The target is a DUF4248 domain-containing protein from Parabacteroides, possibly just one domain of it.

Target sequence: MEQKAFVIRAYGVGELAGLYNPHLSHRGAVMQLRRWINHHGILKEKLAALGYHPGIRCFTPKQVACIVEHLGEP

Starting nanobody, numbered sequentially along the chain: QVQLVESGGGLVQAGGSLRLSCAASGYIDDNVAIGWFRQAPGKEREGVAAMYIIIERTLYADSVKGRFTISRDKGKNTVYLQMDSLKPEDTATYYCAANDSGASFKSYDQWGQGTQVTVSS

All structures and outcomes described here are model predictions, and none comes from an experiment.

## Three swaps in CDR2

What does Y52->R + I55->L + R57->P do to the binder's second loop, CDR2? The predicted effect is strongly negative. In the starting design, Y52 rests on the target's L71 and G72, and I55 on its W36, H40 and L71. The binder's R57 lies against the target's Y20 and W36 and hydrogen-bonds to the backbone of L71 and E73.

Proline cannot donate such bonds, but the mutant has no reliable docked position, so no one swap can be blamed. The starting design remains the current lead.

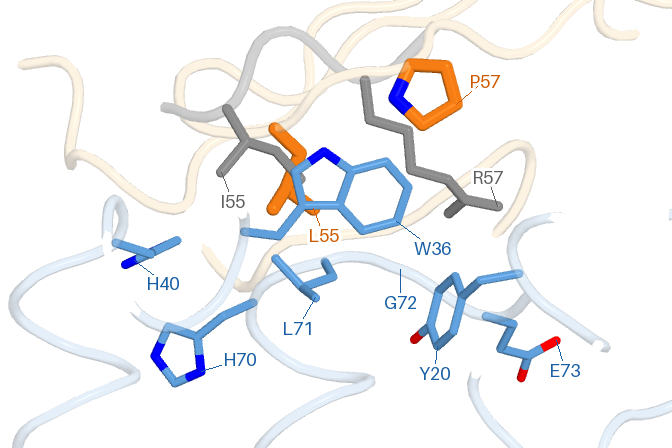
R57->P and I55->L laid onto the earlier pose near target Y20, W36, H40 and L71, with old side chains gray, new ones orange and the target blue. These views use one predicted model apiece and draw its polar contacts as dashes; only those that persist from model to model count as bonds in the text.

## Asparagine at 57

Can the binder take R57->N on its own? It is heavily disfavored by the calculation, which no longer places the nanobody with confidence. Asparagine can donate hydrogen bonds, but it is probably too short to lie along the target's aromatic rings and also reach the backbone at L71 and E73.

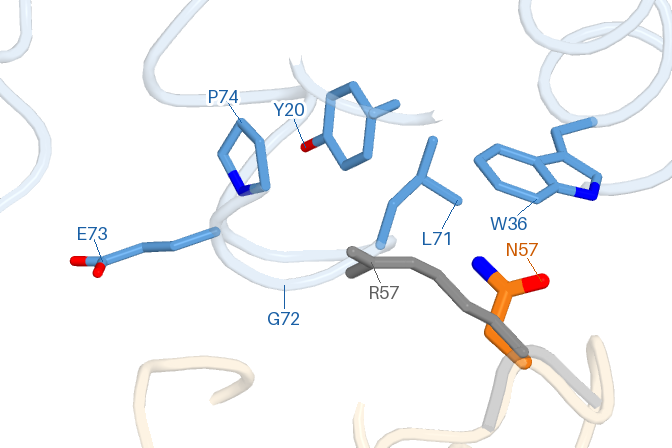
R57->N overlaid on the earlier pose beside target Y20, W36, L71 and E73.

## Moving a tyrosine

How does the binder fare with Y52->N + R57->Y + A103->N? The predicted effect is negative, and the docking becomes uncertain. Tyrosine could in principle pack against the target's Y20 and W36, but it lacks arginine's charged, multi-donor tip. The binder's A103, in CDR3, only grazes the target's E69 beforehand, and its share in the result is unknown.

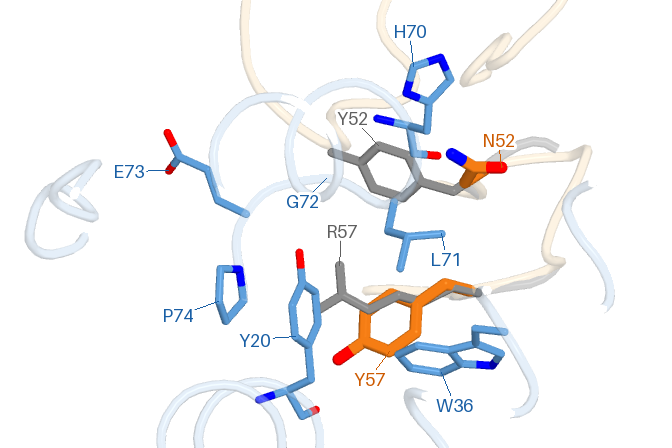
R57->Y and Y52->N on the earlier pose, with target Y20, W36, L71 and G72.

## The isoleucines at 54 and 55

What comes of I54->A + I55->L + G102->S? The calculation disfavors this mutant and finds no dependable pose. The binder's I54 leans on the target's H40, which alanine would cover less well, while leucine shifts the branch point of the neighboring side chain. Either could loosen the fit, and serine at 102, a position that just brushes the target's E69, may also contribute.

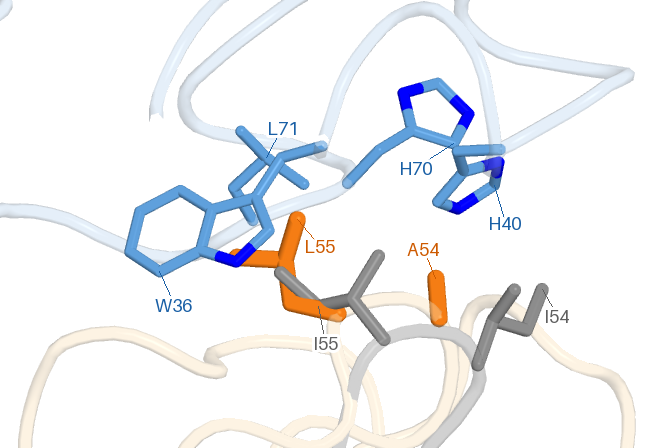
I55->L and I54->A superimposed on the earlier pose by target W36, H40 and L71.

## Valine at 52

Will Y52->V serve in the binder? Its predicted effect is negative, leaving the binding geometry unresolved. Valine keeps the position hydrophobic, but it is short and branches close to the backbone. It may simply fail to reach the target's L71, on which the tyrosine rests.

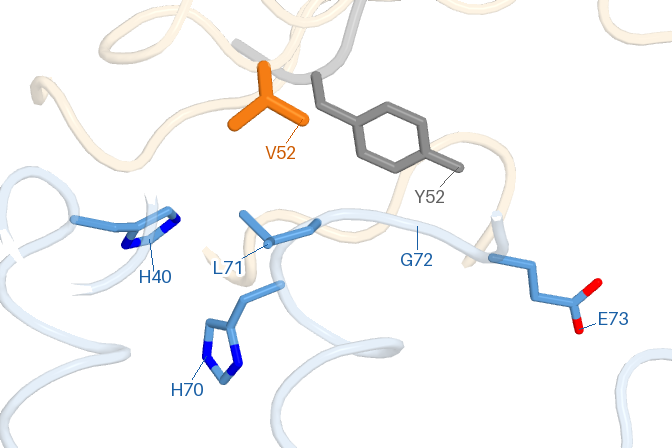
Y52->V beside target H70, L71 and G72.

## Lysine, glycine and proline

What happens when the binder carries Y52->K + R57->G + G102->P? This mutant is strongly disfavored by the calculation, with no trustworthy pose. Glycine removes the whole side chain that packs on the target's Y20 and W36, lysine brings charge toward its L71, and proline restricts CDR3. Losing arginine may be enough, given the asparagine result.

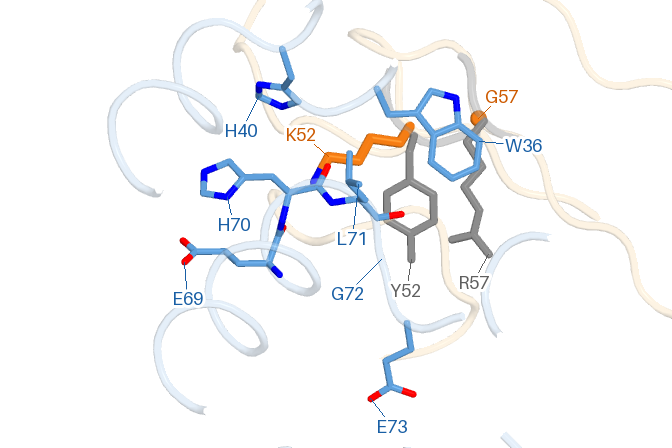
R57->G and Y52->K laid onto the earlier pose near target W36, L71, G72 and E73.

## Added positive charge

How does Y52->R + I55->L + G102->K compare with the current lead? The predicted effect is sharply negative. A lysine at binder position 102 might seem a natural partner for the target's E69, but the model yields no credible complex in which to look for that pairing. Any benefit appears to be outweighed, perhaps by the changes next to the target's L71.

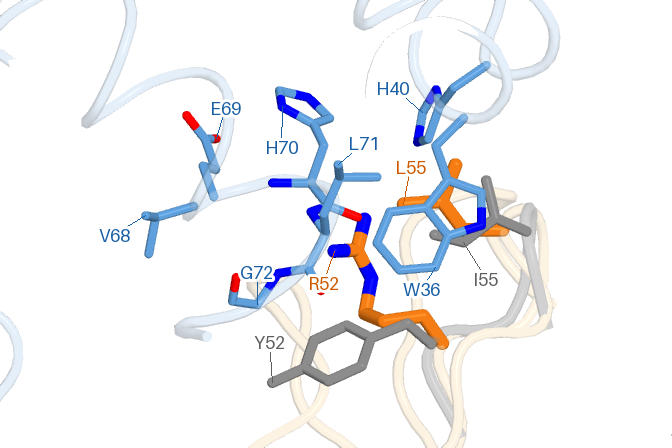
I55->L and Y52->R overlaid on the earlier pose with target W36, H40 and L71.

## Arginine, leucine and serine

And Y52->R + I54->L + G102->S in the binder? The calculation disfavors it, and the nanobody's placement is doubtful. I55 and R57 are intact here, so keeping them does not guarantee a stable predicted interface. The altered packing on the target's L71 and H40 could be responsible, though the swaps cannot be separated.

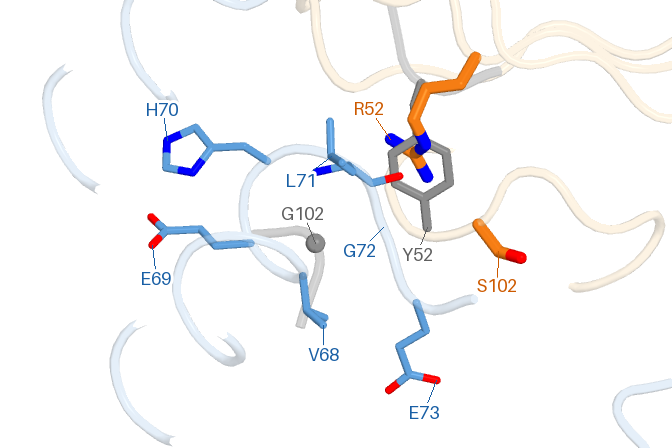
Y52->R and G102->S near target E69, H70, L71 and G72.

## Lysine at 55

Does the binder accommodate I55->K + G102->N? The predicted effect is negative by a wide margin, and no convincing pose emerges. I55 sits among the target's W36, H40 and L71, a largely nonpolar spot where a charged amine would lose water and find little compensation. That makes lysine the likelier cause, although it is not tested alone.

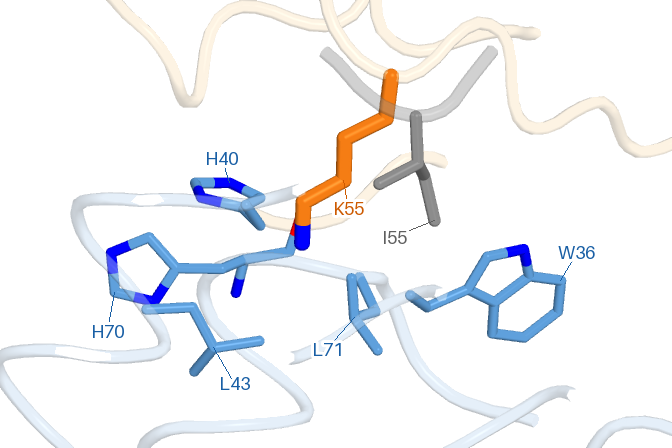
I55->K on the earlier pose among target W36, H40 and L71.

## Arginine at 52

What does the binder's Y52->R do by itself? It is disfavored by the calculation, again without a well-defined complex. Arginine has length, but its charged end is probably a poor substitute for tyrosine against the target's L71 and G72. This swap could therefore explain part of the decline in the earlier mutants that contain it.

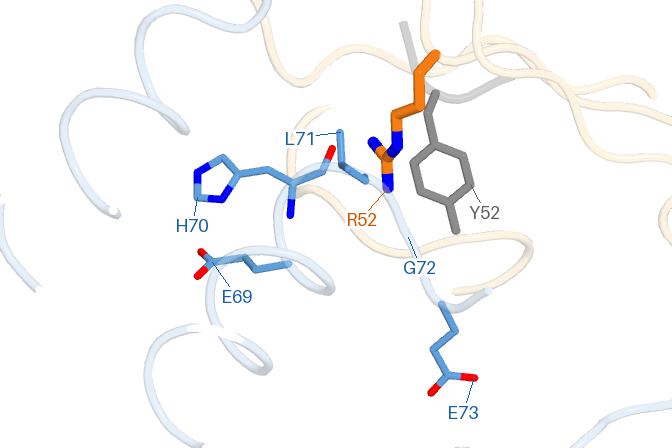
Y52->R next to target L71, G72 and E73.

## Leucine at 57

Is R57->L an option for the binder? The predicted effect is strongly negative, and the model cannot settle on a pose. Leucine offers a greasy surface for the target's Y20 and W36, but its side chain has nothing to give the backbone of L71 and E73. Together with asparagine, it suggests that this position needs both reach and hydrogen-bond donors.

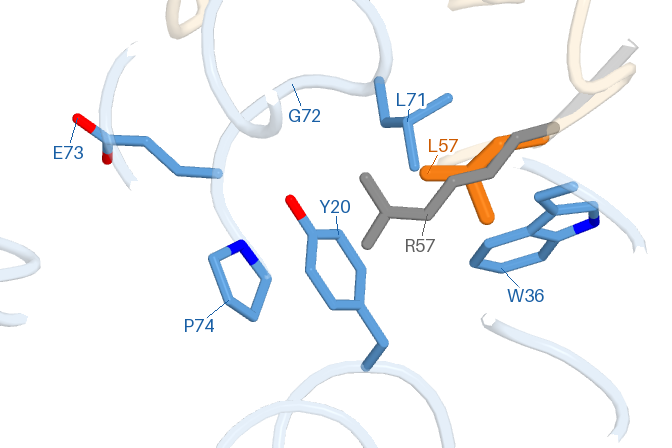
R57->L superimposed on the earlier pose by target Y20, W36, L71 and E73.

## Larger residues in CDR1 and CDR3

What follows from the binder swaps V32->Y + G102->Q? The calculation disfavors the pair and leaves its docking in doubt. V32, in CDR1, touches the target's H70, and G102 lies close to its E69. The larger side chains may crowd this edge, or CDR3 may miss glycine's flexibility. Every mutant that changes G102 has ranked lower, but each carries other swaps too.

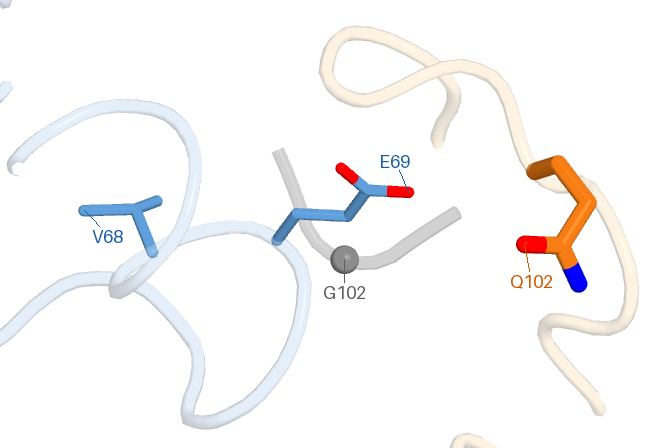
G102->Q laid onto the earlier pose near target V68 and E69.

## Lysine at 32

How does the binder respond to V32->K? The predicted effect is about neutral, so the swap is not kept. Valine's contact with the target's H70 disappears, and lysine finds no lasting partner. That contact seems to contribute little.

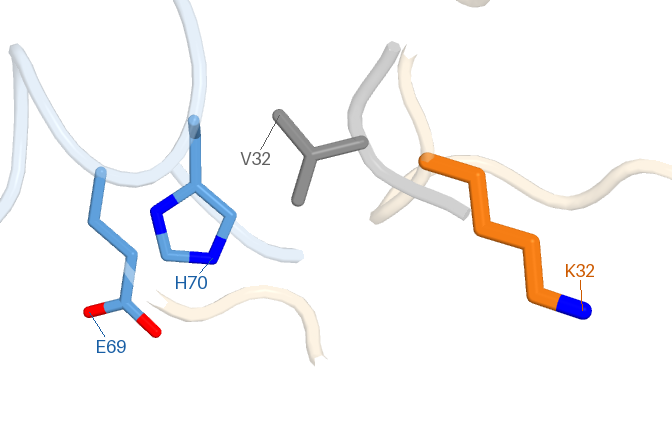
V32->K beside target E69 and H70.

## Serine at 103

Where does Y52->R + I55->L + A103->S leave the binder? This mutant is disfavored by the calculation and has no secure pose. It repeats the CDR2 changes around the target's L71 and adds a hydroxyl near its E69. The decline is milder than when the same pair comes with R57->P or G102->K, but no modelled contact explains the difference.

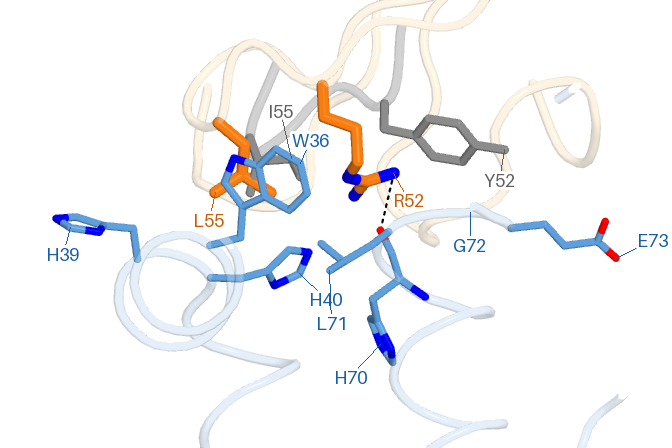
I55->L and Y52->R with target W36, H40, L71 and G72.

## Valine, glycine and alanine

What is the result of I54->V + I55->G + G102->A in the binder? A large negative effect is predicted, with no reliable placement. Glycine leaves nothing at 55 to pack against the target's W36, H40 and L71, and valine trims the neighbor that covers H40. Lost hydrophobic surface and a floppier loop are plausible causes.

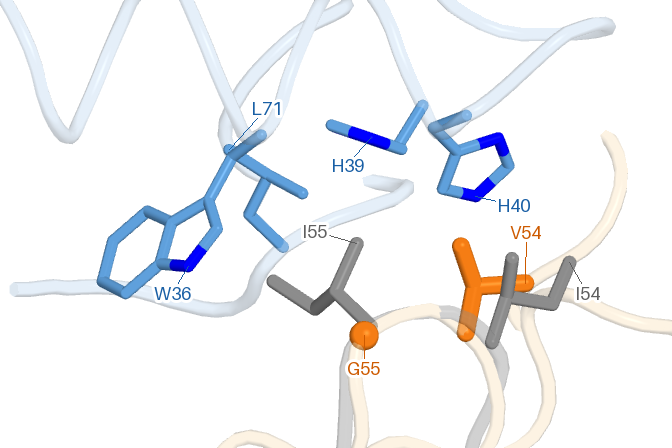
I55->G and I54->V overlaid on the earlier pose by target W36, H39, H40 and L71.

## Valine at 55

What about the binder's I55->V alone? It is favored by the calculation and becomes the current lead. Valine packs on the same target residues as isoleucine, W36, H40 and L71, so the contacts do not explain the gain. It keeps the branch next to the backbone while shedding one carbon, which may suit a tight space. Leucine, lysine and glycine all lack that branch, though they appear only in combinations.

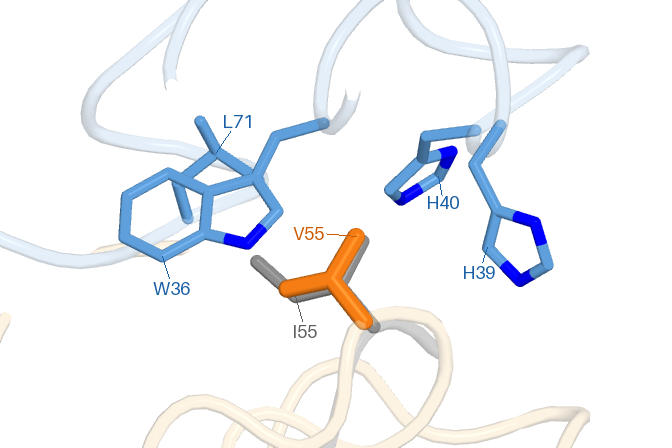
I55->V among target W36, H39, H40 and L71.

## Positions 33 and 52

With V55 in place, what does A33->V + Y52->L bring to the binder? The predicted effect is strongly positive, and this mutant is the current lead from here. L52 keeps the packing on the target's L71 and gives up G72. The binder's A103 now packs on the target's H70 and L71 and forms a backbone-to-backbone hydrogen bond with G72.

Leucine may leave room for CDR3 to close in, while reaching farther than valine and avoiding the polarity of arginine, lysine or asparagine. Position 33 has no sustained target contact before or after, but it could shape the loops, so the credit belongs to the pair.

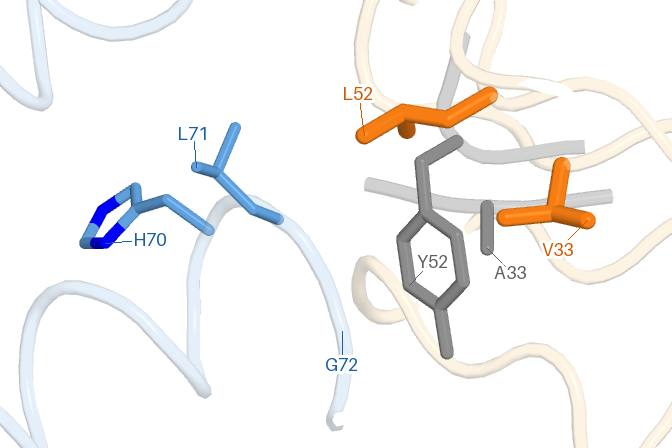
Y52->L and A33->V near target H70, L71 and G72.

## Three acidic residues

How does D29->S + E56->G + D100->L, one swap in each binder CDR, affect the design? The calculation favors it, and it takes over as the current lead. None of these positions touches the target steadily before or after, and the hydrogen bond from the binder's A103 to the target's G72 is lost, so contacts do not account for the improvement. Removing negative charge might ease the approach to the target's E69 and E73, or the loops may be better shaped.

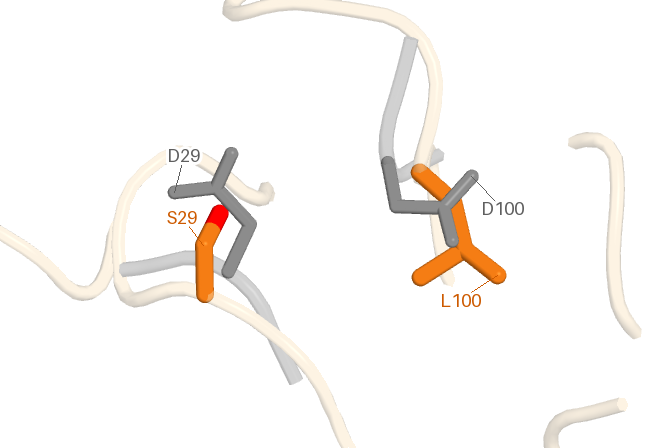
D29->S and D100->L, with no target residue close enough to be drawn.

## Moving an arginine

What does I54->R + R57->L + F105->Y do to the current lead? It is heavily disfavored by the calculation, loses its well-defined pose and is not kept. Before the swaps, the binder's I54 packs on the target's H40 and makes a backbone hydrogen bond to H39, while F105 only skims the target's L71. R57->L is already costly alone in the starting design, and an arginine at 54 apparently cannot replace its grip on the target backbone.

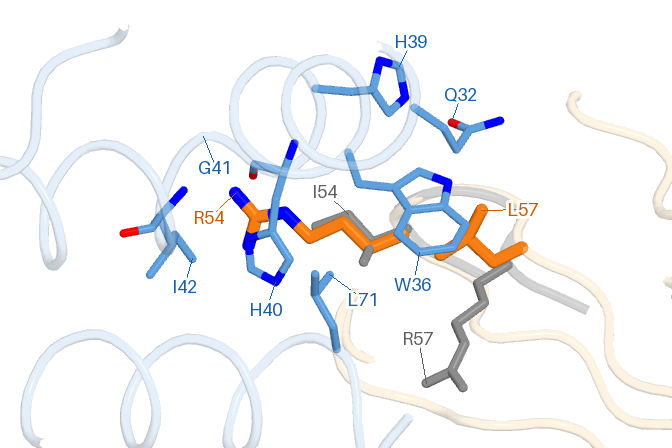
R57->L and I54->R on the earlier pose near target W36, H39, H40 and L71.

## What this target wants

The best design carries D29->S + A33->V + Y52->L + I55->V + E56->G + D100->L. It is strongly favored over the start, and its interface is predicted with confidence.

Final sequence: QVQLVESGGGLVQAGGSLRLSCAASGYISDNVVIGWFRQAPGKEREGVAAMLIIVGRTLYADSVKGRFTISRDKGKNTVYLQMDSLKPEDTATYYCAANLSGASFKSYDQWGQGTQVTVSS

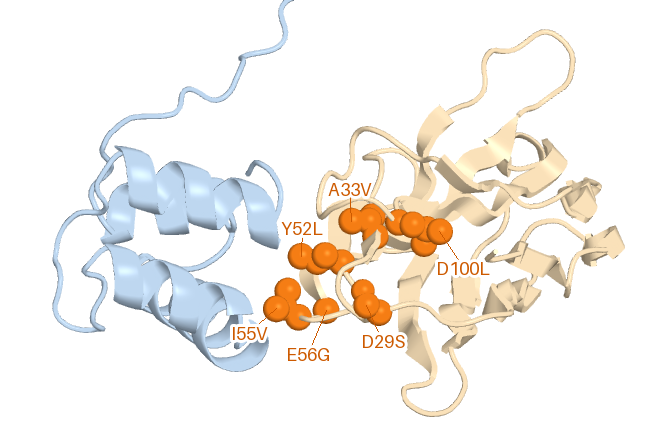
The whole final complex, target pale blue and binder pale orange, with side chains that differ from the start as orange spheres.

The predictions favor an interface built on CDR2. They most clearly support arginine at binder position 57, lying on the target's Y20 and W36 and hydrogen-bonding to the backbone of L71 and E73. Beside it they favor nonpolar side chains of the right size: valine at 55 against the target's W36, H40 and L71, and leucine at 52, introduced together with V33, against L71. The binder's I54 covers the target's H40 and bonds to H39 through its backbone.

From CDR3, the small A103 packs on the target's H70 and L71, and the binder's K106, which is never varied, forms a salt bridge with the target's E73. Position 32 tolerates lysine, and removing the acidic residues at 29, 56 and 100 is favored as a group.

The calculations argue against replacing R57 or putting arginine or valine at 52. With less certainty, because these swaps come only in combinations, they also discourage lysine or asparagine at 52, leucine, lysine or glycine at 55, and changes to I54, G102 or A103.